# Fitting a minibinder to a helical site on a YCII-related domain-containing protein

This site on a YCII-related domain-containing protein mixes nonpolar and charged side chains along a helix, with an arginine on a nearby strand. A binder has to cover the nonpolar surface while leaving the polar groups either a partner or access to water.

Target sequence: MYIVSLTYHRPLEEVDNHHAEHIAWLKQYFQEGIFIASGRKNPRTGGVILVKSIERARLDSILAQDPFTAVAHYEVTEVALTSASAGFEALTSV

Starting minibinder, 93 residues: SSATDKALEKLIEILEDLKNTKKPEELKKKAKKYAKKLKKIVKNSELSPEIAKMLKLMIDVFEFYAPQIDEEEFRIAVNTEFKKAKKLKKKRQ

Modelled complex:
């Protein structure tokens, strides 16, 4: 799977101007079964997206469509989760 | 067009009602209801591309709310798009 970390480099007011479009982009890739989870960082300095193991070039193309490219930097970490708590076993096969 | 102006007025009314809805259960029910209303308007009206895009965007936000995004993310989108819709109405006057 991939851990995609977004860090905002613009004021939150400017980030929020893209927020609804970012949600629509998230919806698309959740519906395709590619995105596993997403969340807001605390404090609100960015976000995190958990993505299924796909080809890196496809991930890069998907991320380039994100309206937040105008206001955020992206860091991608590829990880194989090798252990999980009971009830979360599916995380080791993404 | 008259259809475009009516759709924009309806969107502003919907967004204002959502902004004023404090209980999460009511907000969730309204989001589902309003998504259906906006879909009907988009299907049955000839709208300017700009207003049609705005309605379709809010349909996506309303439909994704409840199981997939939390209330805070939803309220950020509603508040921001309300401000944009009001500015657009003023510009068209």

All structures and binding effects described here are computed, and none is measured.

At the start, binder helix 3 lies against target A20, E21, I23, A24, L26, K27 and F30. The following loop reaches target I23 and R40, and helix 4 meets target D16, N17, H19, A20 and R40. Each mutant is made from, and compared with, the baseline, meaning the best design so far. Residues belong to the binder unless marked as the target's.

## Helix 4 beside target D16 and N17

What does T80H do on helix 4?

Result: The mutant comes out behind in the prediction. T80 only grazes target D16 and N17, whereas histidine rests on both and hydrogen-bonds to the asparagine. K84, however, loses its packing and backbone hydrogen bond with target N17, suggesting that histidine displaces a more useful partner.

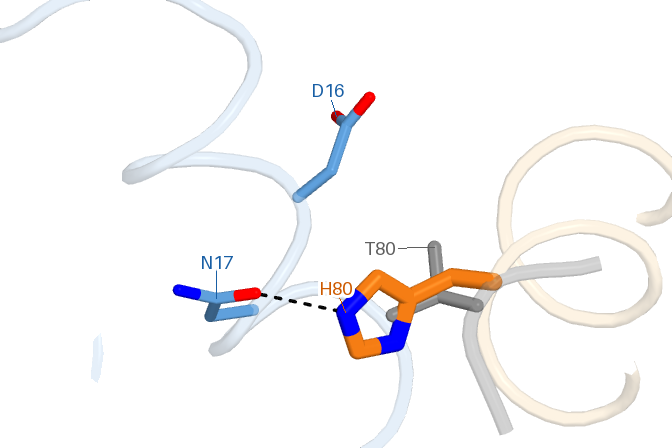
T80H beside target D16 and N17, with the old side chain in gray, the new one in orange and target residues in blue. Dashes in these pictures mark polar contacts in a single prediction; the text goes by what most predictions agree on, which may be fewer bonds.

## Across helix 3, the loop and helix 4

How do D60Y and E63R on helix 3 fare with E72D and E73I on helix 4?

Result: This mutant is expected to be a much weaker binder. It has no reliable placement on the target, so only the old contacts can guide us. The edits remove the acids paired with target K27, along with the E73 links to target H19 and R40, making lost charge pairing a plausible cause.

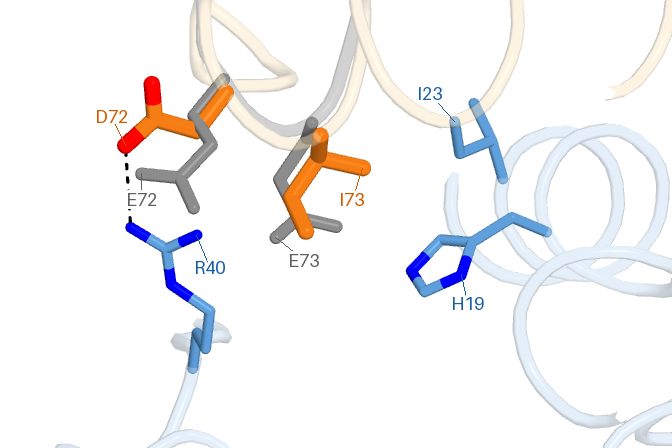
E73I and E72D with target H19, I23 and R40.

What follows from L57G, E63I and F64Y on helix 3, together with E73Q?

Result: The modelled interface deteriorates sharply, and the binding geometry becomes uncertain. Glycine removes the side chain that covers target A20 and E21, tyrosine adds a hydroxyl to a ring in largely nonpolar surroundings, and acids facing target K27 and R40 become neutral. Any of these could contribute.

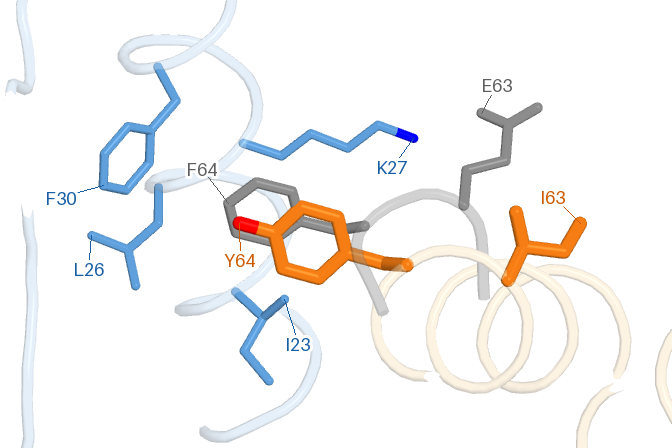
F64Y and E63I with target I23, L26, K27 and F30.

What if L57R, V61A and F64L are combined with the loop edit I69F?

Result: The combination is predicted to be severely damaging, with no dependable bound arrangement. The original residues form a nonpolar surface over target A20, I23 and their neighbours. Reshaping it while adding a charge probably spoils the fit, though no single edit can be blamed.

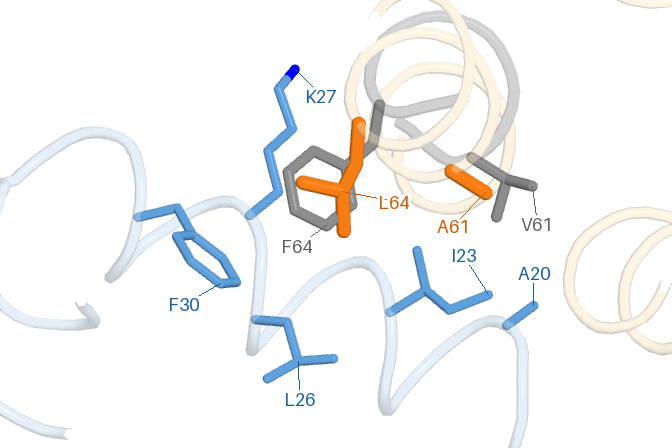
F64L and V61A with target A20, I23, L26, K27 and F30.

How do the loop and helix 4 respond to D70I, E72G, E73W and I76F?

Result: The mutant is far less likely to bind, by the model, and its contacts cannot be assigned. Every acid that pairs with target R40 is gone, and a larger ring replaces the isoleucine lying on target D16 and H19. Nonpolar bulk seems a poor match for this polar region.

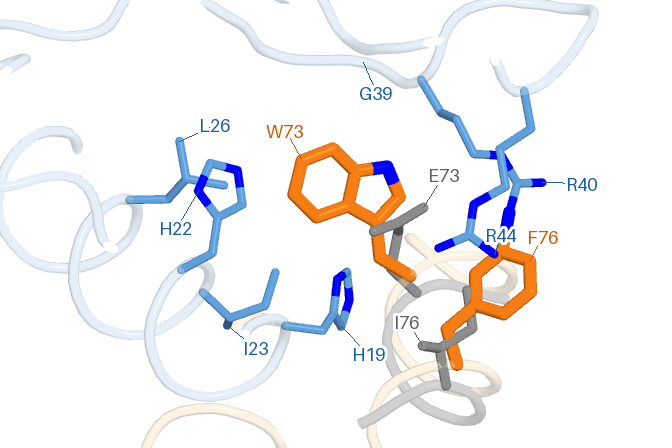
E73W and I76F with target H19, H22, I23, L26, G39, R40 and R44.

What is the effect of D60P, F64L, A77M and E81P?

Result: A much weaker binder is expected, with no clear position on the target. Proline lacks the backbone hydrogen that helices use for bonding, so helices 3 and 4 may both suffer. Losing the F64 ring and enlarging A77 against target A20 could add to the cost.

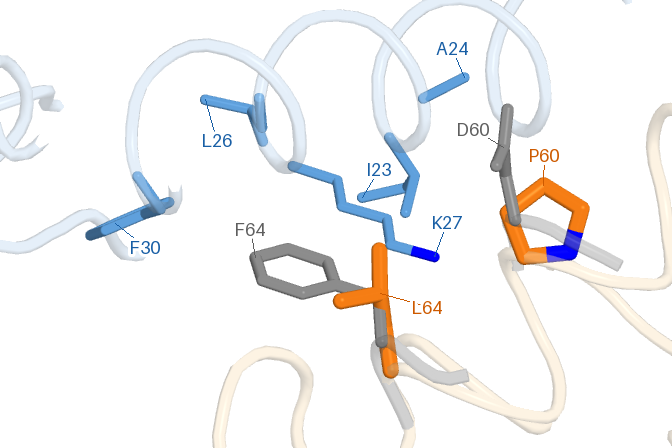
F64L and D60P with target I23, A24, L26, K27 and F30.

What does D60L do by itself?

Result: The modelled interface deteriorates. Leucine still lies against target A24 and K27 but cannot form the aspartate's salt bridge to that lysine. The cause could be the missing charge, the added bulk or both.

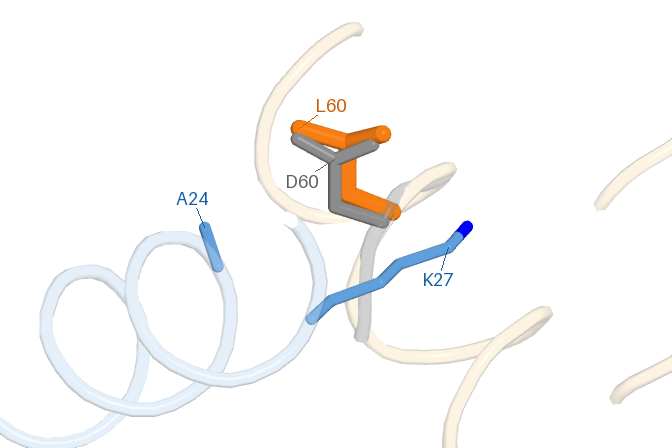
D60L with target A24 and K27.

How does E81W on helix 4 compare with the baseline?

Result: It is less likely to bind, by the model. Tryptophan keeps the contact with target A20, but A77 loses its own. Y65 replaces I69 against target I23, and E73 trades a backbone hydrogen bond with target H19 for packing. The large ring appears to shift how the binder sits.

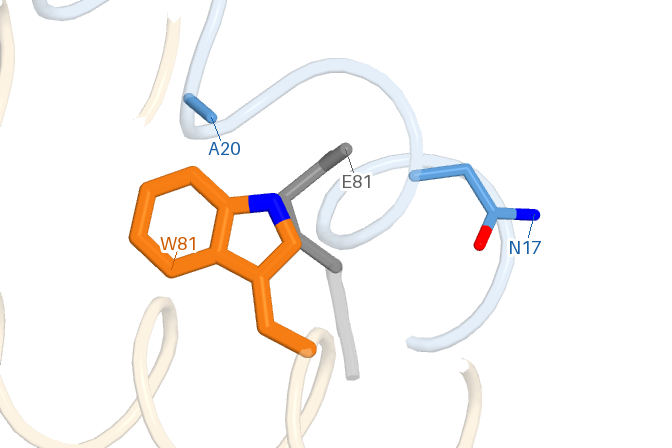
E81W with target N17 and A20.

What happens with D60I, Q68L, E73L and T80H together?

Result: The mutant comes out far behind in the prediction, without a trustworthy bound structure. Q68, in the loop, only brushes target F30, but D60 and E73 supply salt bridges that nonpolar replacements cannot. T80H is also unfavorable alone, so the cost may be shared.

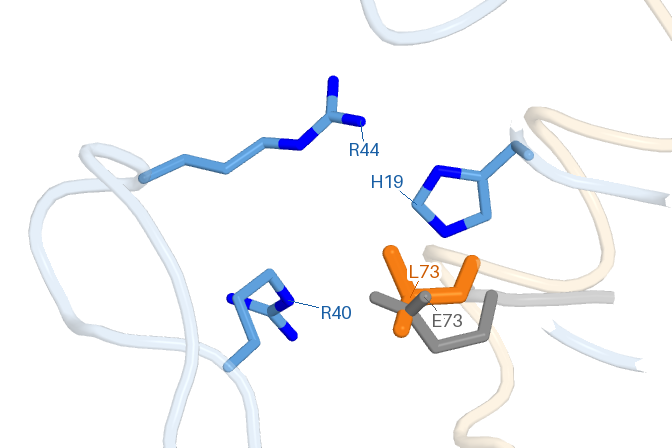
E73L with target H19, R40 and R44.

## The nonpolar face around target A20 and I23

What does L57V change on helix 3?

Result: The modelled interface improves, and L57V enters the baseline. Valine covers target A20 and E21 as leucine does, while K53 gains a salt bridge to target E21. The shorter side chain may give that charge pair room to form.

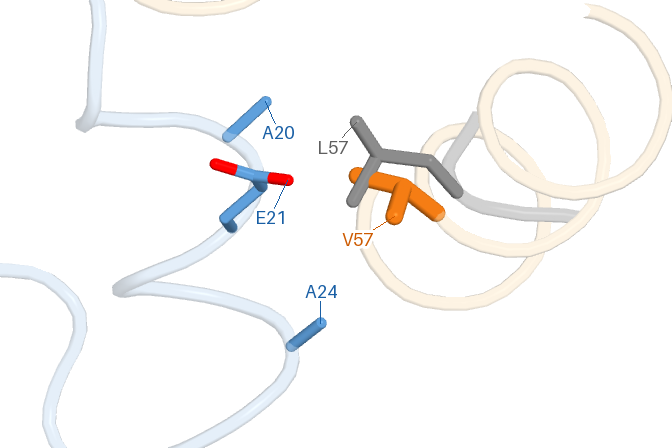
L57V with target A20, E21 and A24.

How does the loop take I69L?

Result: This mutant is expected to be a stronger binder, so I69L is carried forward too. Both isomers rest on target I23, and F64 loses its contact with target L26. These contacts do not explain the gain.

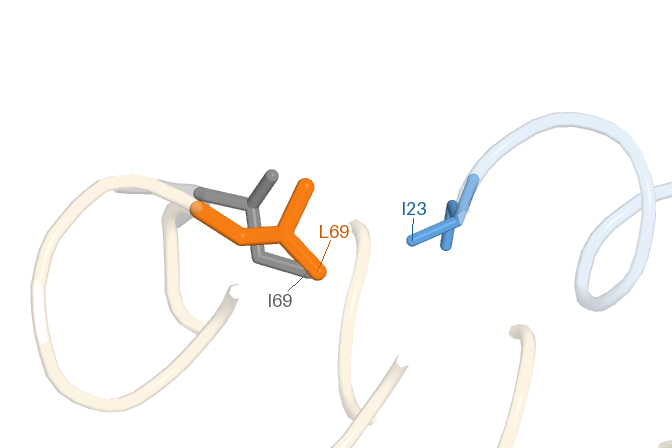
I69L with target I23.

Where do M58A, F64A, L69I and E81D leave the design?

Result: It comes out behind in the prediction. F64 lies on target K27 and F30, whereas alanine only skims target I23 and K27. Positions 58 and 81 draw back from target A20, and L69I reverses a favorable edit. Q68 now meets target F30 and T80 hydrogen-bonds to the backbone of target D16, apparently without making up the difference.

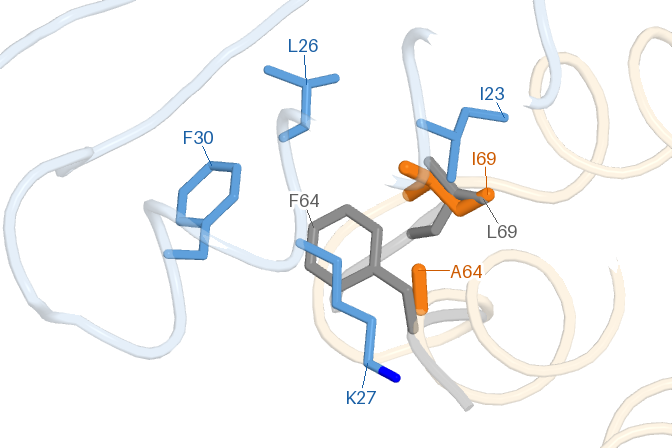
F64A and L69I with target I23, L26, K27 and F30.

## Helices 2, 3 and 4

What does K37I do on helix 2?

Result: The edit is predicted to be tolerated, with essentially no change, and is not kept. Neither side chain holds a lasting contact with the target, which fits a neutral outcome.

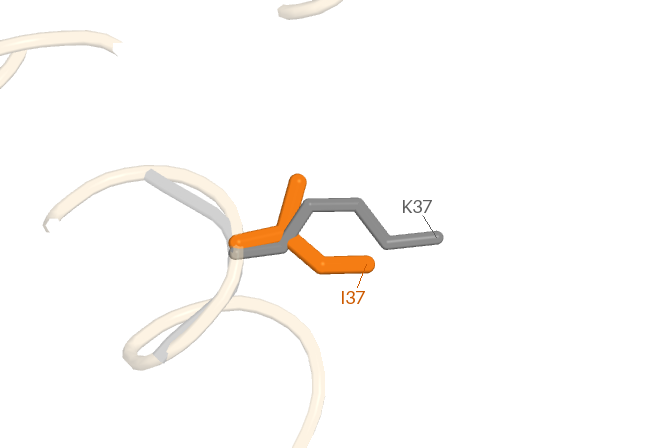
K37I, with no target residue close enough to be drawn.

What about V61M on helix 3?

Result: The modelled interface deteriorates greatly. Methionine touches target A20 and I23 just as valine does, and F64 even regains target L26, so lost contacts are not the explanation. Perhaps this central position suits compact valine better than a long, flexible chain.

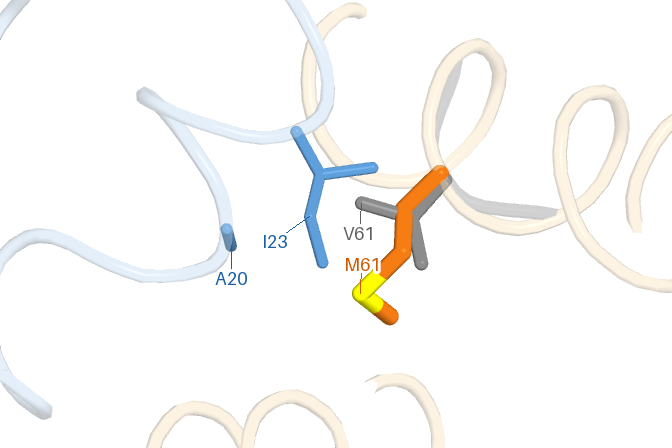
V61M with target A20 and I23.

How does E73D affect helix 4?

Result: The mutant comes out about level in the prediction, and the baseline keeps E73. Aspartate preserves the hydrogen bonds with target H19 and the salt bridge with target R40, and adds packing on that histidine. The carboxylate seems to matter more than the length of its tether.

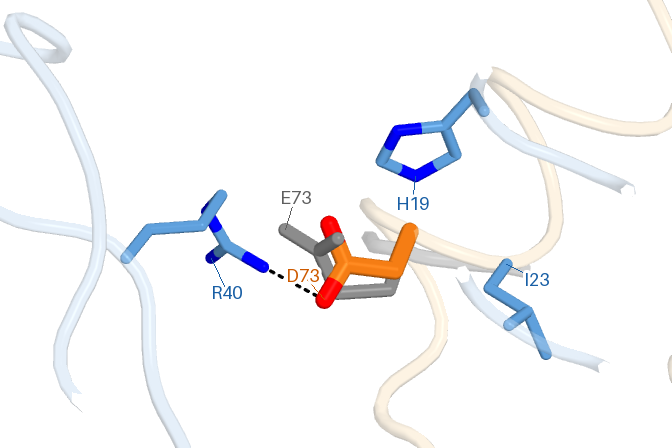
E73D with target H19, I23 and R40.

What follows from D60R on helix 3?

Result: This edit is predicted to be highly damaging. Arginine still lies against target A24 and K27, but the salt bridge gives way to neighbouring positive charges. Repulsion would explain why the setback is larger than with neutral leucine.

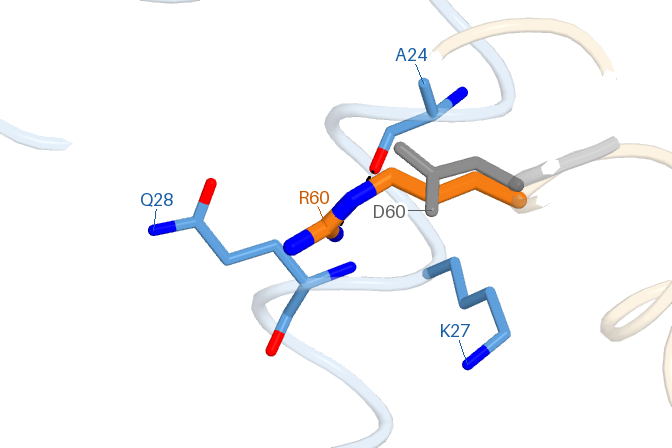
D60R with target A24, K27 and Q28.

How do M58E, L69Y, A77L and K84R behave together?

Result: The mutant is much less likely to bind, by the model. Position 69 leaves target I23 as Y65 moves in, and position 77 shifts from target A20 to target H19. R84 pairs with target E21 in place of the lysine's hold on target N17, while K53 and E72 lose their salt bridges. This suggests a broad rearrangement that cannot be traced to one edit.

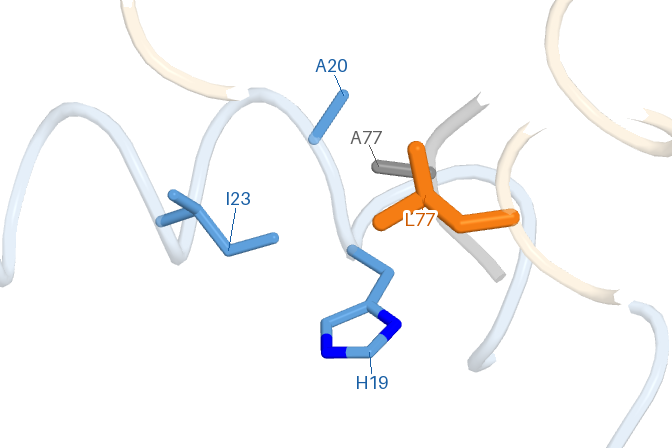
A77L with target H19, A20 and I23.

What comes of D60A, P67T, E73D and T80S?

Result: The mutant comes out ahead in the prediction, and all four edits join the baseline. S80 hydrogen-bonds to the backbone of target D16, and F64 regains target L26. D73 keeps its links to target H19 and R40, apart from the backbone hydrogen bond, while position 67 stays out of steady contact.

A60 retains target A24 but gives up target K27, so that salt bridge is dispensable in this setting, and bulk may be part of the trouble with D60L. E73D is neutral alone, which points to the other edits without separating them.

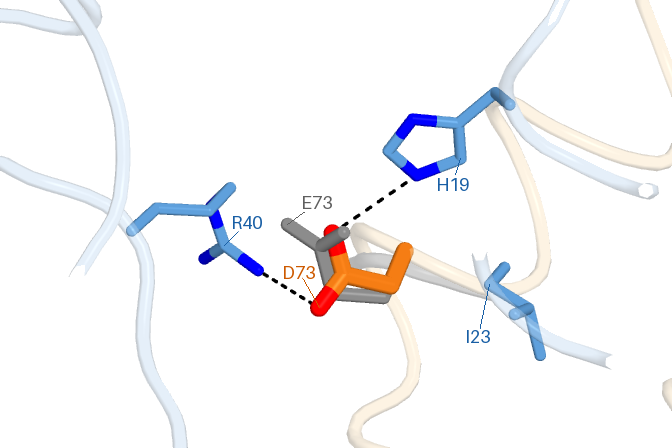
E73D with target H19, I23 and R40.

What does K91R do near the end of helix 4?

Result: Predicted binding is about unchanged, and the baseline keeps K91. The edit preserves the positive charge, and neither residue makes a persistent contact with the target.

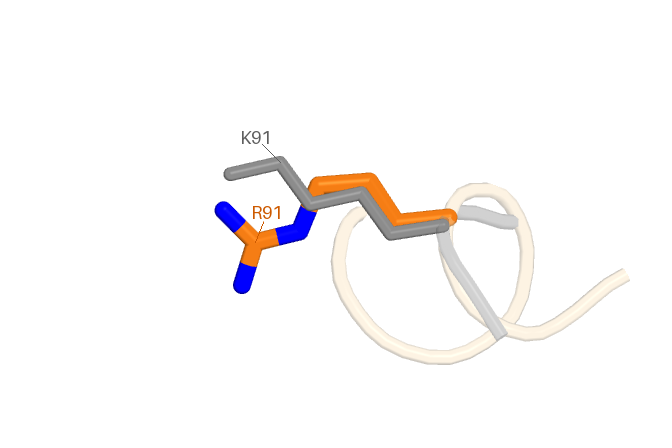
K91R, with no target residue near enough to be shown.

## The whole interface

The best design carries L57V, D60A, P67T, I69L, E73D and T80S. It is expected to be a much stronger binder than the starting design, and its interface is predicted with confidence.

Final sequence: SSATDKALEKLIEILEDLKNTKKPEELKKKAKKYAKKLKKIVKNSELSPEIAKMLKVMIAVFEFYATQLDEEDFRIAVNSEFKKAKKLKKKRQ

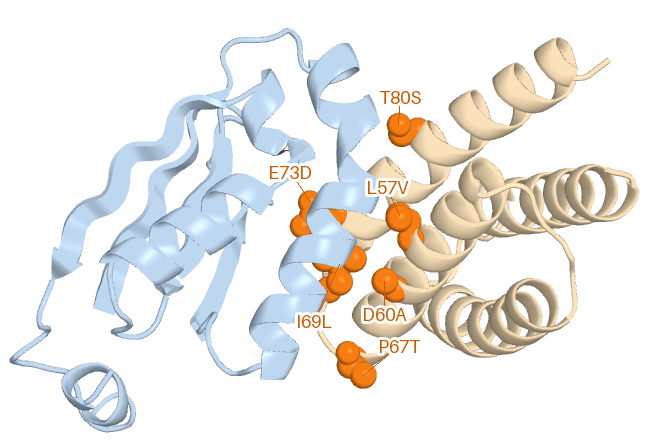
The final complex, with the target in pale blue, the binder in pale orange and side chains that differ from the start as orange spheres.

The predictions favor compact nonpolar side chains against target A20, I23 and A24, supplied here by V57, A60, V61, L69 and A77. Single edits support valine at 57 and 61 and leucine at 69. Beside them, the F64 ring spans target I23, L26, K27 and F30. Every mutant that replaces it falls behind, although always in the company of other edits.

Around this core, the favored design matches the target's charges. D70, E72 and D73 surround target R40, with either acid serving at 73, where it also hydrogen-bonds to target H19. E63 pairs with target K27, and K53 with target E21. Along helix 4, I76 covers target D16 and H19, while S80 and K84 hydrogen-bond to the backbone of target D16 and N17, respectively.

The predictions argue against larger side chains at 60, 61, 80 and 81, and particularly against methionine at 61 or arginine at 60, beside target K27. Combinations that strip the acids from around target R40 or put proline at 60 and 81 also fare poorly. The changes they favor are modest ones that refine shape and keep most of the polar pairing intact.